# Shaping a nanobody against a Sphingobacterium DUF4890 protein

The target, a DUF4890 domain-containing protein from an unclassified Sphingobacterium: MKKLLSIAFAAALTVGVASAQETKPAERDYFIAKNVTESIVKSLTEKLALTKPQQDSIAKHVLISAKQETDILEAQGVAIKTKREQQEANLKARTAKVKTFLTKEQLDKWAKISKEEEEEEN

The starting nanobody: QVQLAESGGGLVQAGGSLRLSCAASGRTSNIYPDGWFRQAPGKERDFVAGIFVLNESTYYADSVKGRFTITRDNYKNTLYLQMDSLKPEDTAVYYCKGYSFRPSDIANFPVWGQGTLVTVSS

A model of the two together, with the target as the first chain:
């Protein structure tokens, strides 16, 4: 469920309320993308015992995916259904890429964790 | 059902202080508060302050540096925003953001609170 207000909404009036205008999309995008990446690396490291090289490889590729996710969510004039499809594709690509860095043992453990997660959601 | 609940907003005179709190509630505490955002009337929701996941370093929008302090109590899973030297332009609805992580498709889901109003009068 989306809690976001009128993201595609564009007010015709300019509001002259001052310092909130100084908060730039760059600061927001940086914080969000970096924290998406760090949360993923932290969680996977805890669950799969990632090595440092695996962490670094995953972080690099996940950051690219997180920036793409921000672009998808902030796109103007795009239907909600289309954003959902693009986000699903982005997540699928992220997952496939991350799996390429894992050992067989880590992949088996991931499959077990994913199965448990699906059972909890149902 | 998962929720973030902000508290501590109110009316304060310019130069005054307020302390906001954000707690995760629900049957599972898989929600991790990480940042504060605000939305002034007629404006987009802007970044205020956040805590990075891996090293817990803080990050602030330029408009609030030196006046606001973000902290987190990891035991209580509660995020705080100490707001000092408040100005009328800080008037906004303040939102707590968190995330939930889903391992099966490496998804970081943003979670938002309902917001708490801060009004700074001159």
């Amino acid at each position: 469920m989306k809690k976001l207000l009128s993201i595609a909404f564009a007010a015709a009036l300019t509001v002259g309320v001052a310092s909130a205008q100084e908060t730039k999309p760059a600061e927001r995008d940086y914080f969000i993308a970096k924290n998406v990446t760090e949360s993923i690396v932290k969680s996977l490291t805890e669950k799969l015992a990632l090595t440092k090289p695996q962490q670094d490889s995953i972080a690099k590729h996940v950051l690219i995916s997180a920036k793409q996710e921000t672009d998808i969510l902030e796109a103007q004039g795009v239907a909600i259904k289309t954003k959902r499809e693009q986000q699903e594709a982005n997540l699928k690509a992220r997952t496939a890429k991350v799996k390429t860095f894992l050992t067989k043992e880590q992949l088996d453990k991931w499959a077990k964790i994913s199965k448990e997660e699906e059972e909890e959601e149902n | 059902q998962v929720q973030l609940a902000e508290s501590g907003g109110g009316l304060v005179q310019a130069g005054g202080s307020l302390r906001l709190s954000c707690a995760a509630s629900g049957r599972t505490s898989n929600i991790y508060p990480d940042g504060w955002f605000r939305q002034a009337p007629g404006k987009e929701r802007d970044f205020v302050a956040g805590i990075f996941v891996l090293n817990e370093s803080t990050y602030y929008a330029d408009s609030v540096k030196g006046r606001f302090t973000i902290t987190r109590d990891n035991y209580k899973n509660t995020l705080y925003l100490q707001m000092d030297s408040l100005k009328p332009e800080d008037t906004a609805v303040y939102y707590c953001k968190g995330y939930s992580f889903r391992p099966s498709d490496i998804a970081n889901f943003p979670v938002w609170g309902q917001g708490t109003l801060v009004t700074v009068s001159s």

The site is mostly helical. The nanobody's CDR1, CDR2 and framework face the target around Phe31, Asn35 and Glu38, while CDR3 reaches target Ile40, Trp110 and Glu117. Numbering runs sequentially along each chain, without an antibody scheme.

All structures and binding outcomes here are computed predictions, not measurements. Each variant is made from, and compared with, the working design, the best so far.

## Phe52 to Gln, Pro103 to Asn, Ile106 to Thr

Binder Phe52 rests against target Tyr30, Phe31 and Lys34, Pro103 against target Ile113, and Ile106 against target Ile40 and Val98. What do polar replacements do?

Predicted binding is weaker. Asn103 and Thr106 hydrogen-bond to target Glu117 and Thr95, respectively, but of the contacts above only target Lys34 remains. The new bonds probably cannot repay the lost hydrophobic packing.

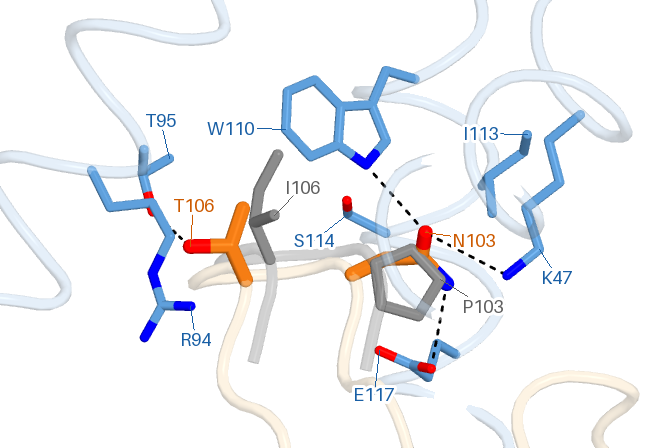
Ile106 to Thr and Pro103 to Asn near target Thr95, Trp110 and Glu117, with old side chains gray, new ones orange and target residues blue. Throughout, dashed lines are the polar contacts of just the one model drawn; the discussion ignores those that don't recur across predictions.

## Tyr99 to Leu, Pro103 to Leu

Binder Tyr99 touches target Ser39, and Pro103 meets target Lys47, Ile113 and Glu117. How does leucine fare in both places?

Predicted affinity is higher, and this becomes the working design. Leu99 adds target Asn35 and Val36, while Leu103 packs against target Leu44 and Trp110. Leucine plausibly fits these partly nonpolar surfaces better, though neither swap is tested alone.

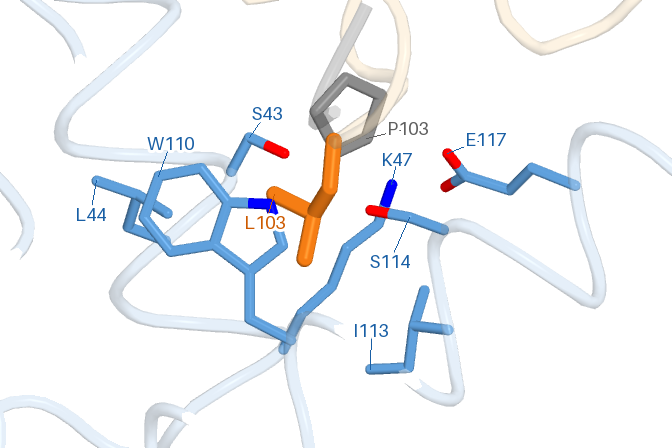
Pro103 to Leu beside target Leu44, Lys47, Trp110 and Ile113.

## Phe52 to Ser, Ser104 to Arg

Binder Phe52 lies against target Tyr30 and Phe31, and Ser104 hydrogen-bonds to target Glu117. What if one shrinks and the other gains a charge?

The pair is expected to hurt. Ser52 hydrogen-bonds to target Glu38 and Arg104 forms a salt bridge with target Glu118, but the nanobody shifts and its Phe37 leaves target Phe31 and Ile32. In this setting, lost packing may outweigh the polar gains.

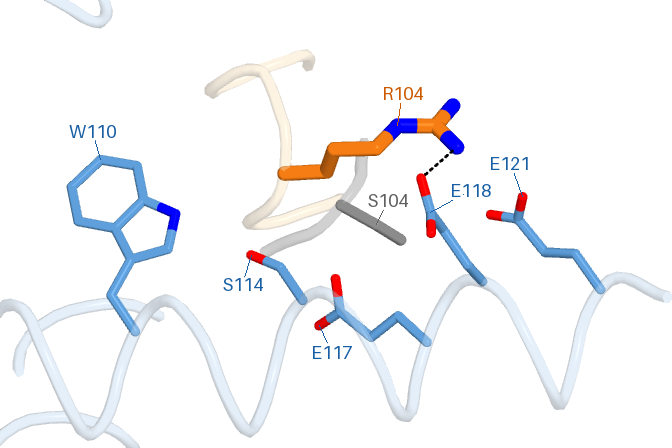
Ser104 to Arg near target Glu117, Glu118 and Glu121.

## Asp34 to Thr, Ser104 to Arg, Ile106 to Val

Binder Asp34 hydrogen-bonds to target Asn35, Ser104 bonds to target Glu117, and Ile106 touches target Ile40 and Trp110. What follows from replacing all three?

The result is a large predicted loss. Arg104 forms salt bridges with target Glu117 and Glu121, and Val106 stays packed, but Thr34 only grazes target Asn35. The missing Asp34 bond is a plausible cause.

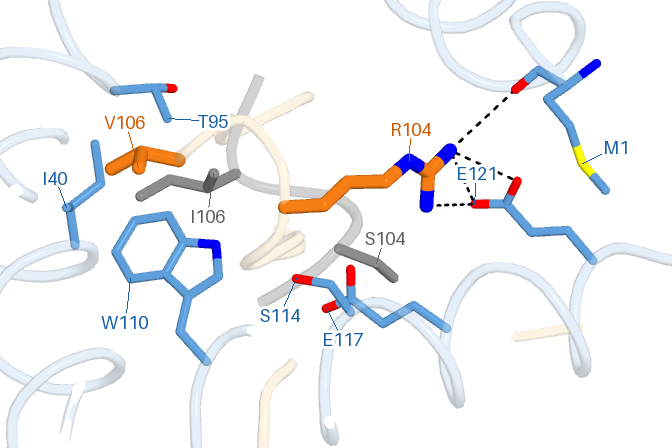
Ile106 to Val and Ser104 to Arg among target Ile40, Trp110, Glu117 and Glu121.

## Gly50 to Asp, Leu103 to Ser

Binder Gly50 scarcely reaches target Phe31, while Leu103 nestles among target Leu44, Trp110 and Ile113. How do polar side chains compare?

Predicted affinity is much lower. Asp50 presses against target Phe31, and Ser103 trades packing for hydrogen bonds to target Trp110 and Glu117. A charge beside an aromatic ring and an uncovered hydrophobic patch could both be costly.

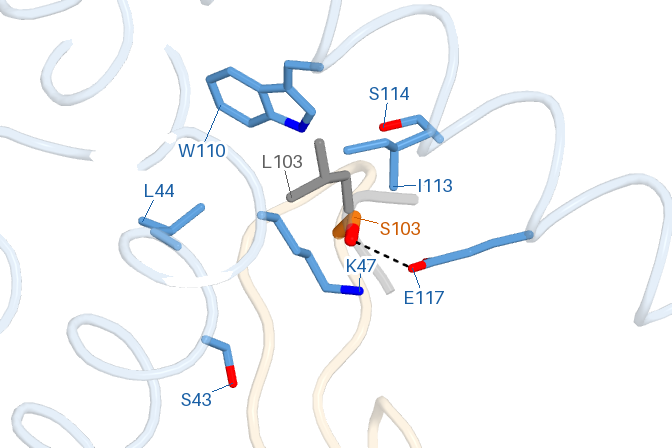
Leu103 to Ser beside target Leu44, Trp110, Ile113 and Glu117.

## Leu54 to Glu, Ser104 to Leu, Asn108 to Met

Binder Leu54 leans on target Glu38 and Lys42, Ser104 bonds to target Glu117, and Asn108 has no stable partner. Which way does this combination go?

It is predicted to be very damaging. Met108 gains packing on target Val36 and Ile40, but Leu104 loses the bonds to target Glu117. Glu54 pairs with target Lys34 yet sits near target Glu38, where repulsion may contribute.

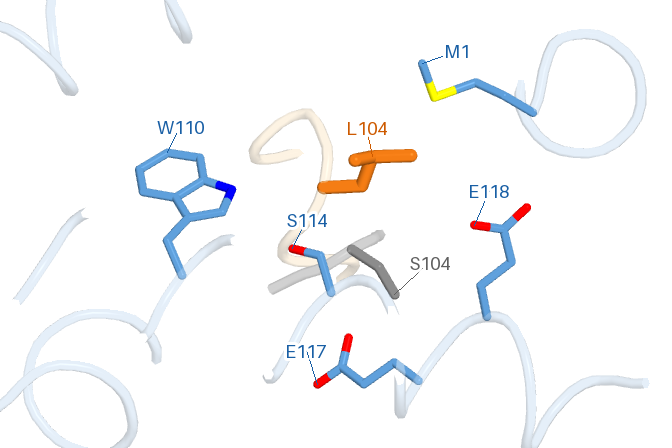
Ser104 to Leu near target Ser114 and Glu117.

## Tyr59 to Arg, Ser104 to His

Binder Tyr59 covers target Glu27, Tyr30 and Phe31, and Ser104 bonds to target Glu117. What do arginine and histidine bring?

They bring a predicted loss. Arg59 finds no lasting contact, and His104 merely brushes its surroundings. Both swaps seem to surrender interactions without replacing them.

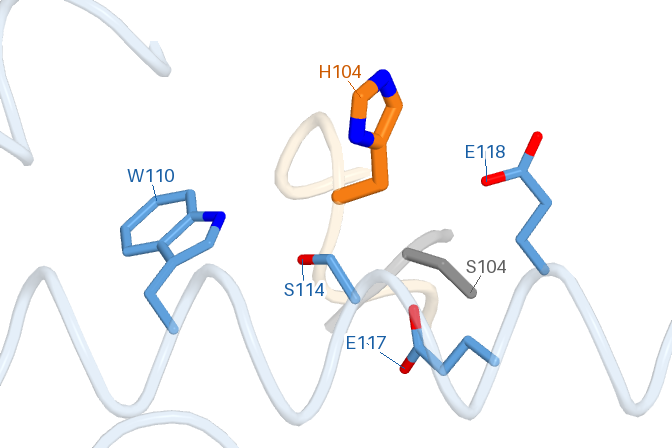
Ser104 to His near target Trp110, Ser114 and Glu117.

## Asp34 to Ala, Phe109 to Ile

Binder Asp34 touches target Phe31 and bonds to target Asn35, while Phe109 meets target Ile40. What happens when both get smaller?

Predicted binding is far weaker. Ile109 contacts target Leu91 instead, and Ala34 hardly reaches either former partner. This again suggests that the hydrogen bond matters, although Ile109 may share the blame.

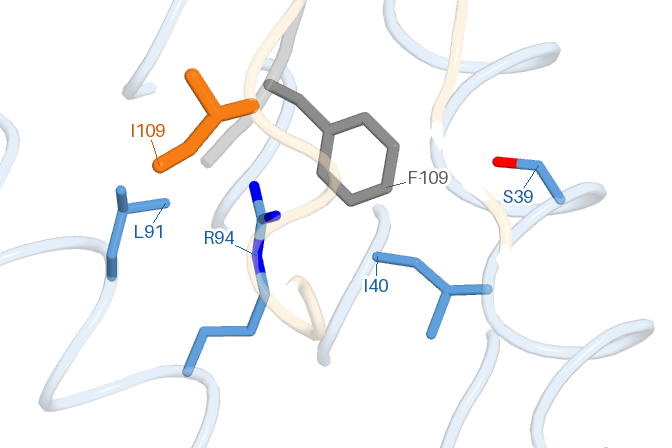
Phe109 to Ile near target Ile40 and Leu91.

## Phe52 to Leu, Leu54 to Phe, Phe101 to Tyr, Phe109 to Val

In order, these binder residues touch target Phe31, Glu38, Ser39 and Ile40, among others. How do swaps that stay largely hydrophobic perform?

They are expected to hurt badly. The variant cannot be placed reliably on the target, so contacts offer no explanation.

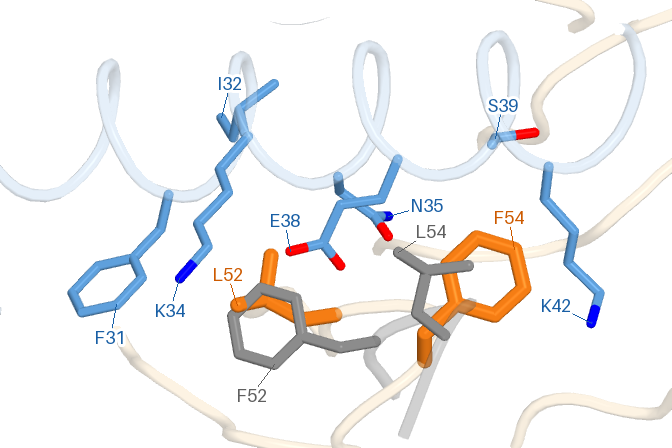
Phe52 to Leu and Leu54 to Phe, with target Phe31, Lys34, Glu38 and Lys42.

## Asp34 to Ser, Phe52 to Tyr, Leu54 to Tyr, Leu99 to Ala

Binder Asp34 and Leu99 both contact target Asn35, while Phe52 meets target Phe31 and Leu54 meets target Glu38. What comes of trimming the first pair and enlarging the second?

Predicted affinity is far lower. No dependable binding arrangement emerges, leaving the cause unresolved.

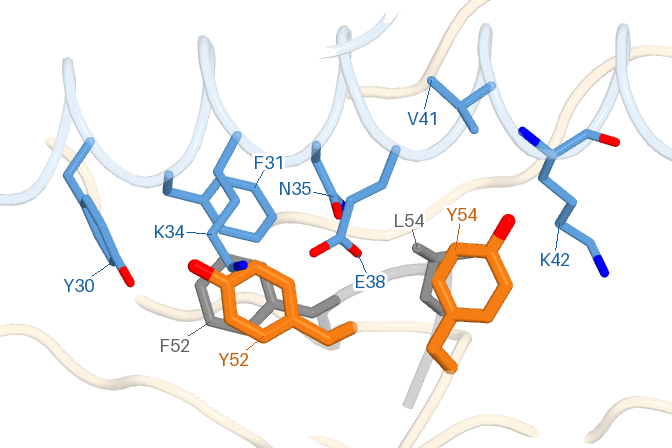
Phe52 to Tyr and Leu54 to Tyr, overlaid on the working design's pose near target Phe31, Lys34 and Glu38.

## Asn30 to Asp, Asn55 to Asp, Asn108 to Val

None of these binder asparagines contacts the target consistently. Does replacing them matter?

The swaps are predicted to be advantageous, and all enter the working design. Val108 packs against target Val36 and Ile40, and binder Phe101 settles onto target Ile40, Ser43 and Leu44. Asp30 has no stable partner and Asp55 lies near the like-charged target Glu38, so added hydrophobic packing is the likeliest explanation.

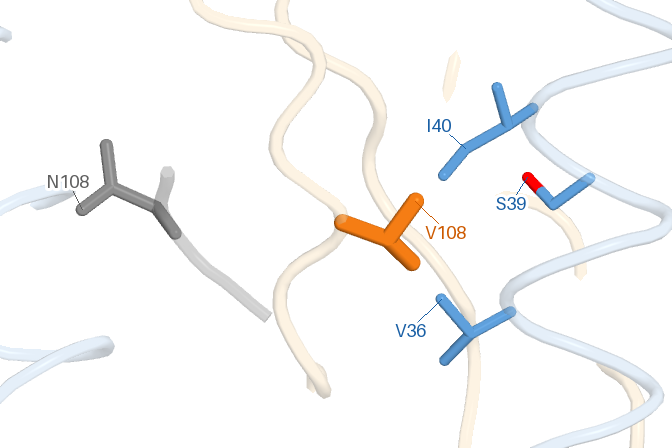
Asn108 to Val beside target Val36, Ser39 and Ile40, with the earlier binder overlaid on the new pose.

## Phe52 to Ser, Ala107 to Thr

Binder Phe52 still rests on target Tyr30, Phe31 and Lys34, and Ala107 touches target Leu91. What do two hydroxyl side chains do?

Predicted binding weakens. Ser52 hydrogen-bonds to target Lys34 and Glu38, while Thr107 only skims target Leu91. The pose shifts, trading framework contacts with target Arg28 for CDR1 contacts elsewhere. Threonine may fit poorly, but the contacts do not settle the cause.

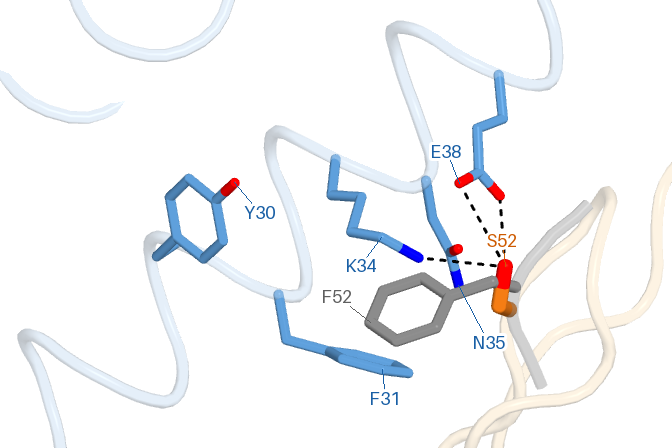
Phe52 to Ser near target Tyr30, Phe31, Lys34 and Glu38.

## Phe52 to Ser, Ser104 to Arg, Asp105 to Gly, Ile106 to Val

Binder Phe52 covers the same aromatic patch, Ser104 and Asp105 make backbone hydrogen bonds to target Glu117 and Thr95, respectively, and Ile106 touches target Ile40, Val98 and Trp110. How does this set fare?

It yields a predicted gain and becomes the working design. Ser52 bonds to target Lys34 and Glu38, Arg104 lies against target Glu118, Gly105 keeps the backbone bond, and Val106 retains target Ile40 and Trp110. In the shifted pose, binder Asp30 forms a salt bridge with target Lys47.

Three of these swaps appear earlier in predicted losses. Gly105 might relax the loop or remove an unfavorable charge, but its effect is not isolated.

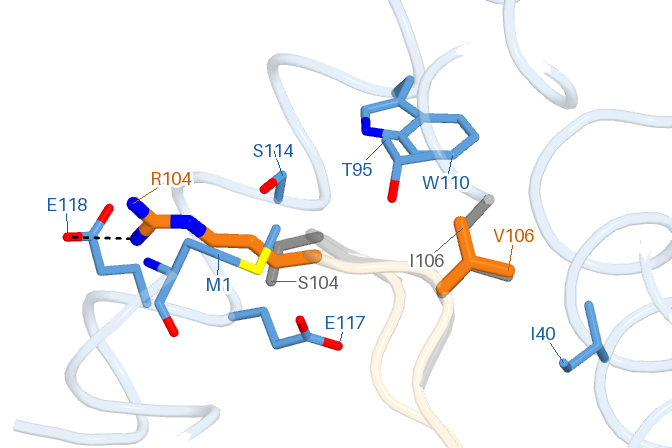
Ile106 to Val and Ser104 to Arg among target Ile40, Thr95, Trp110 and Glu118.

## Leu99 to Phe, Phe109 to Leu

Binder Leu99 touches target Asn35 and Ser39, and Phe109 now meets target Leu4 and Ala8. What if they exchange side chains?

A large predicted loss follows. Both keep their partners and Phe99 adds target Val36, yet binder Val106 and Val108 lose target Ile40. The bulkier ring at 99 may disturb the loop's fit.

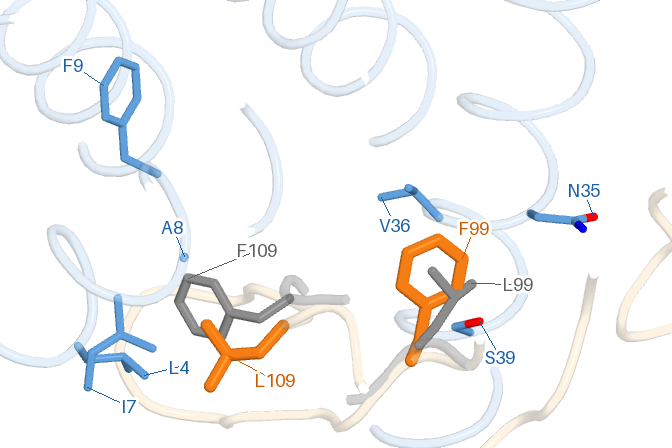
Leu99 to Phe and Phe109 to Leu near target Leu4, Ala8, Asn35 and Val36.

## Tyr32 to Gly, Ile51 to Leu, Ser52 to Glu

Binder Tyr32 touches target Ser39 and Lys42 and bonds to target Ser43. Ile51 makes a backbone bond to target Asn35, and Ser52 bonds to target Lys34 and Glu38. What does changing this trio do?

It is predicted to be severely damaging. Glu52 touches target Phe31 and forms a salt bridge with target Lys34, but Gly32 and Leu51 make no lasting contact. The lost packing and hydrogen bonds probably outweigh the new bridge.

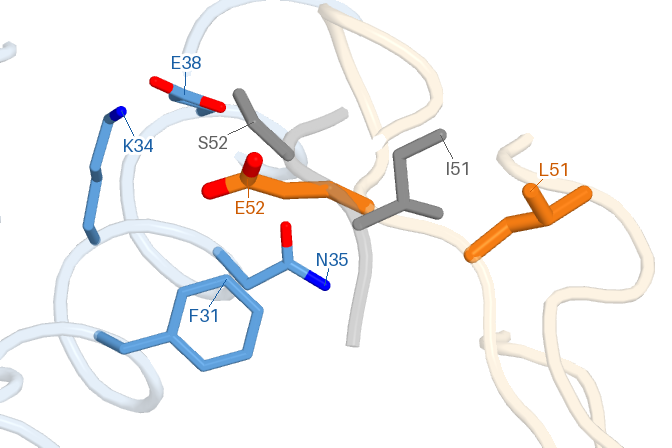
Ser52 to Glu and Ile51 to Leu near target Phe31, Lys34, Asn35 and Glu38.

## The resulting design and the target's preferences

The best design overall: QVQLAESGGGLVQAGGSLRLSCAASGRTSDIYPDGWFRQAPGKERDFVAGISVLDESTYYADSVKGRFTITRDNYKNTLYLQMDSLKPEDTAVYYCKGLSFRLRGVAVFPVWGQGTLVTVSS

It carries Asp30, Ser52, Asp55, Leu99, Leu103, Arg104, Gly105, Val106 and Val108. Its predicted binding is far stronger than the starting nanobody's, and its interface is modelled with confidence.

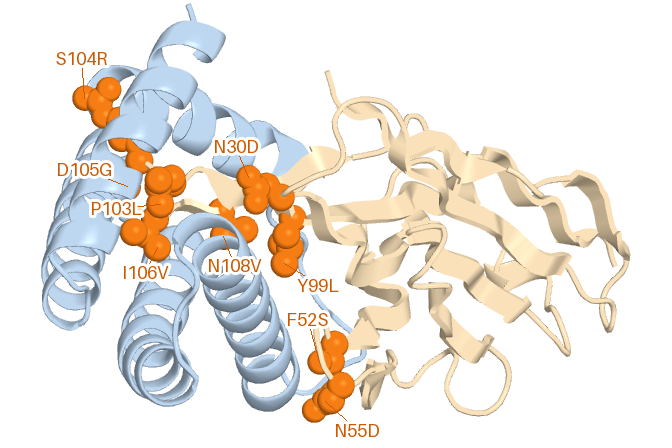
The whole final complex, with the target pale blue, the binder pale orange and side chains changed from the start as orange spheres.

The predictions favor a hydrophobic CDR3 face: Phe101, Leu103, Val106 and Val108 together cover target Val36, Ile40, Leu44, Trp110 and Ile113, with Leu99 beside target Asn35 and Ser39. They also favor hydrogen bonds from binder Asp34 to target Asn35 and from Tyr32 to target Ser43. Binder Ser52 and Arg104 find polar partners, but their value appears to depend on the accompanying swaps.

Because swaps always come in groups, each preference is an inference. On the binder, the predictions argue against small polar residues at 103 and 106, an aromatic ring at 99, acids at 50 and 54, and replacing Tyr32, Asp34 or Tyr59. They generally favor preserving fitted packing and hydrogen bonds over trading them for a new salt bridge.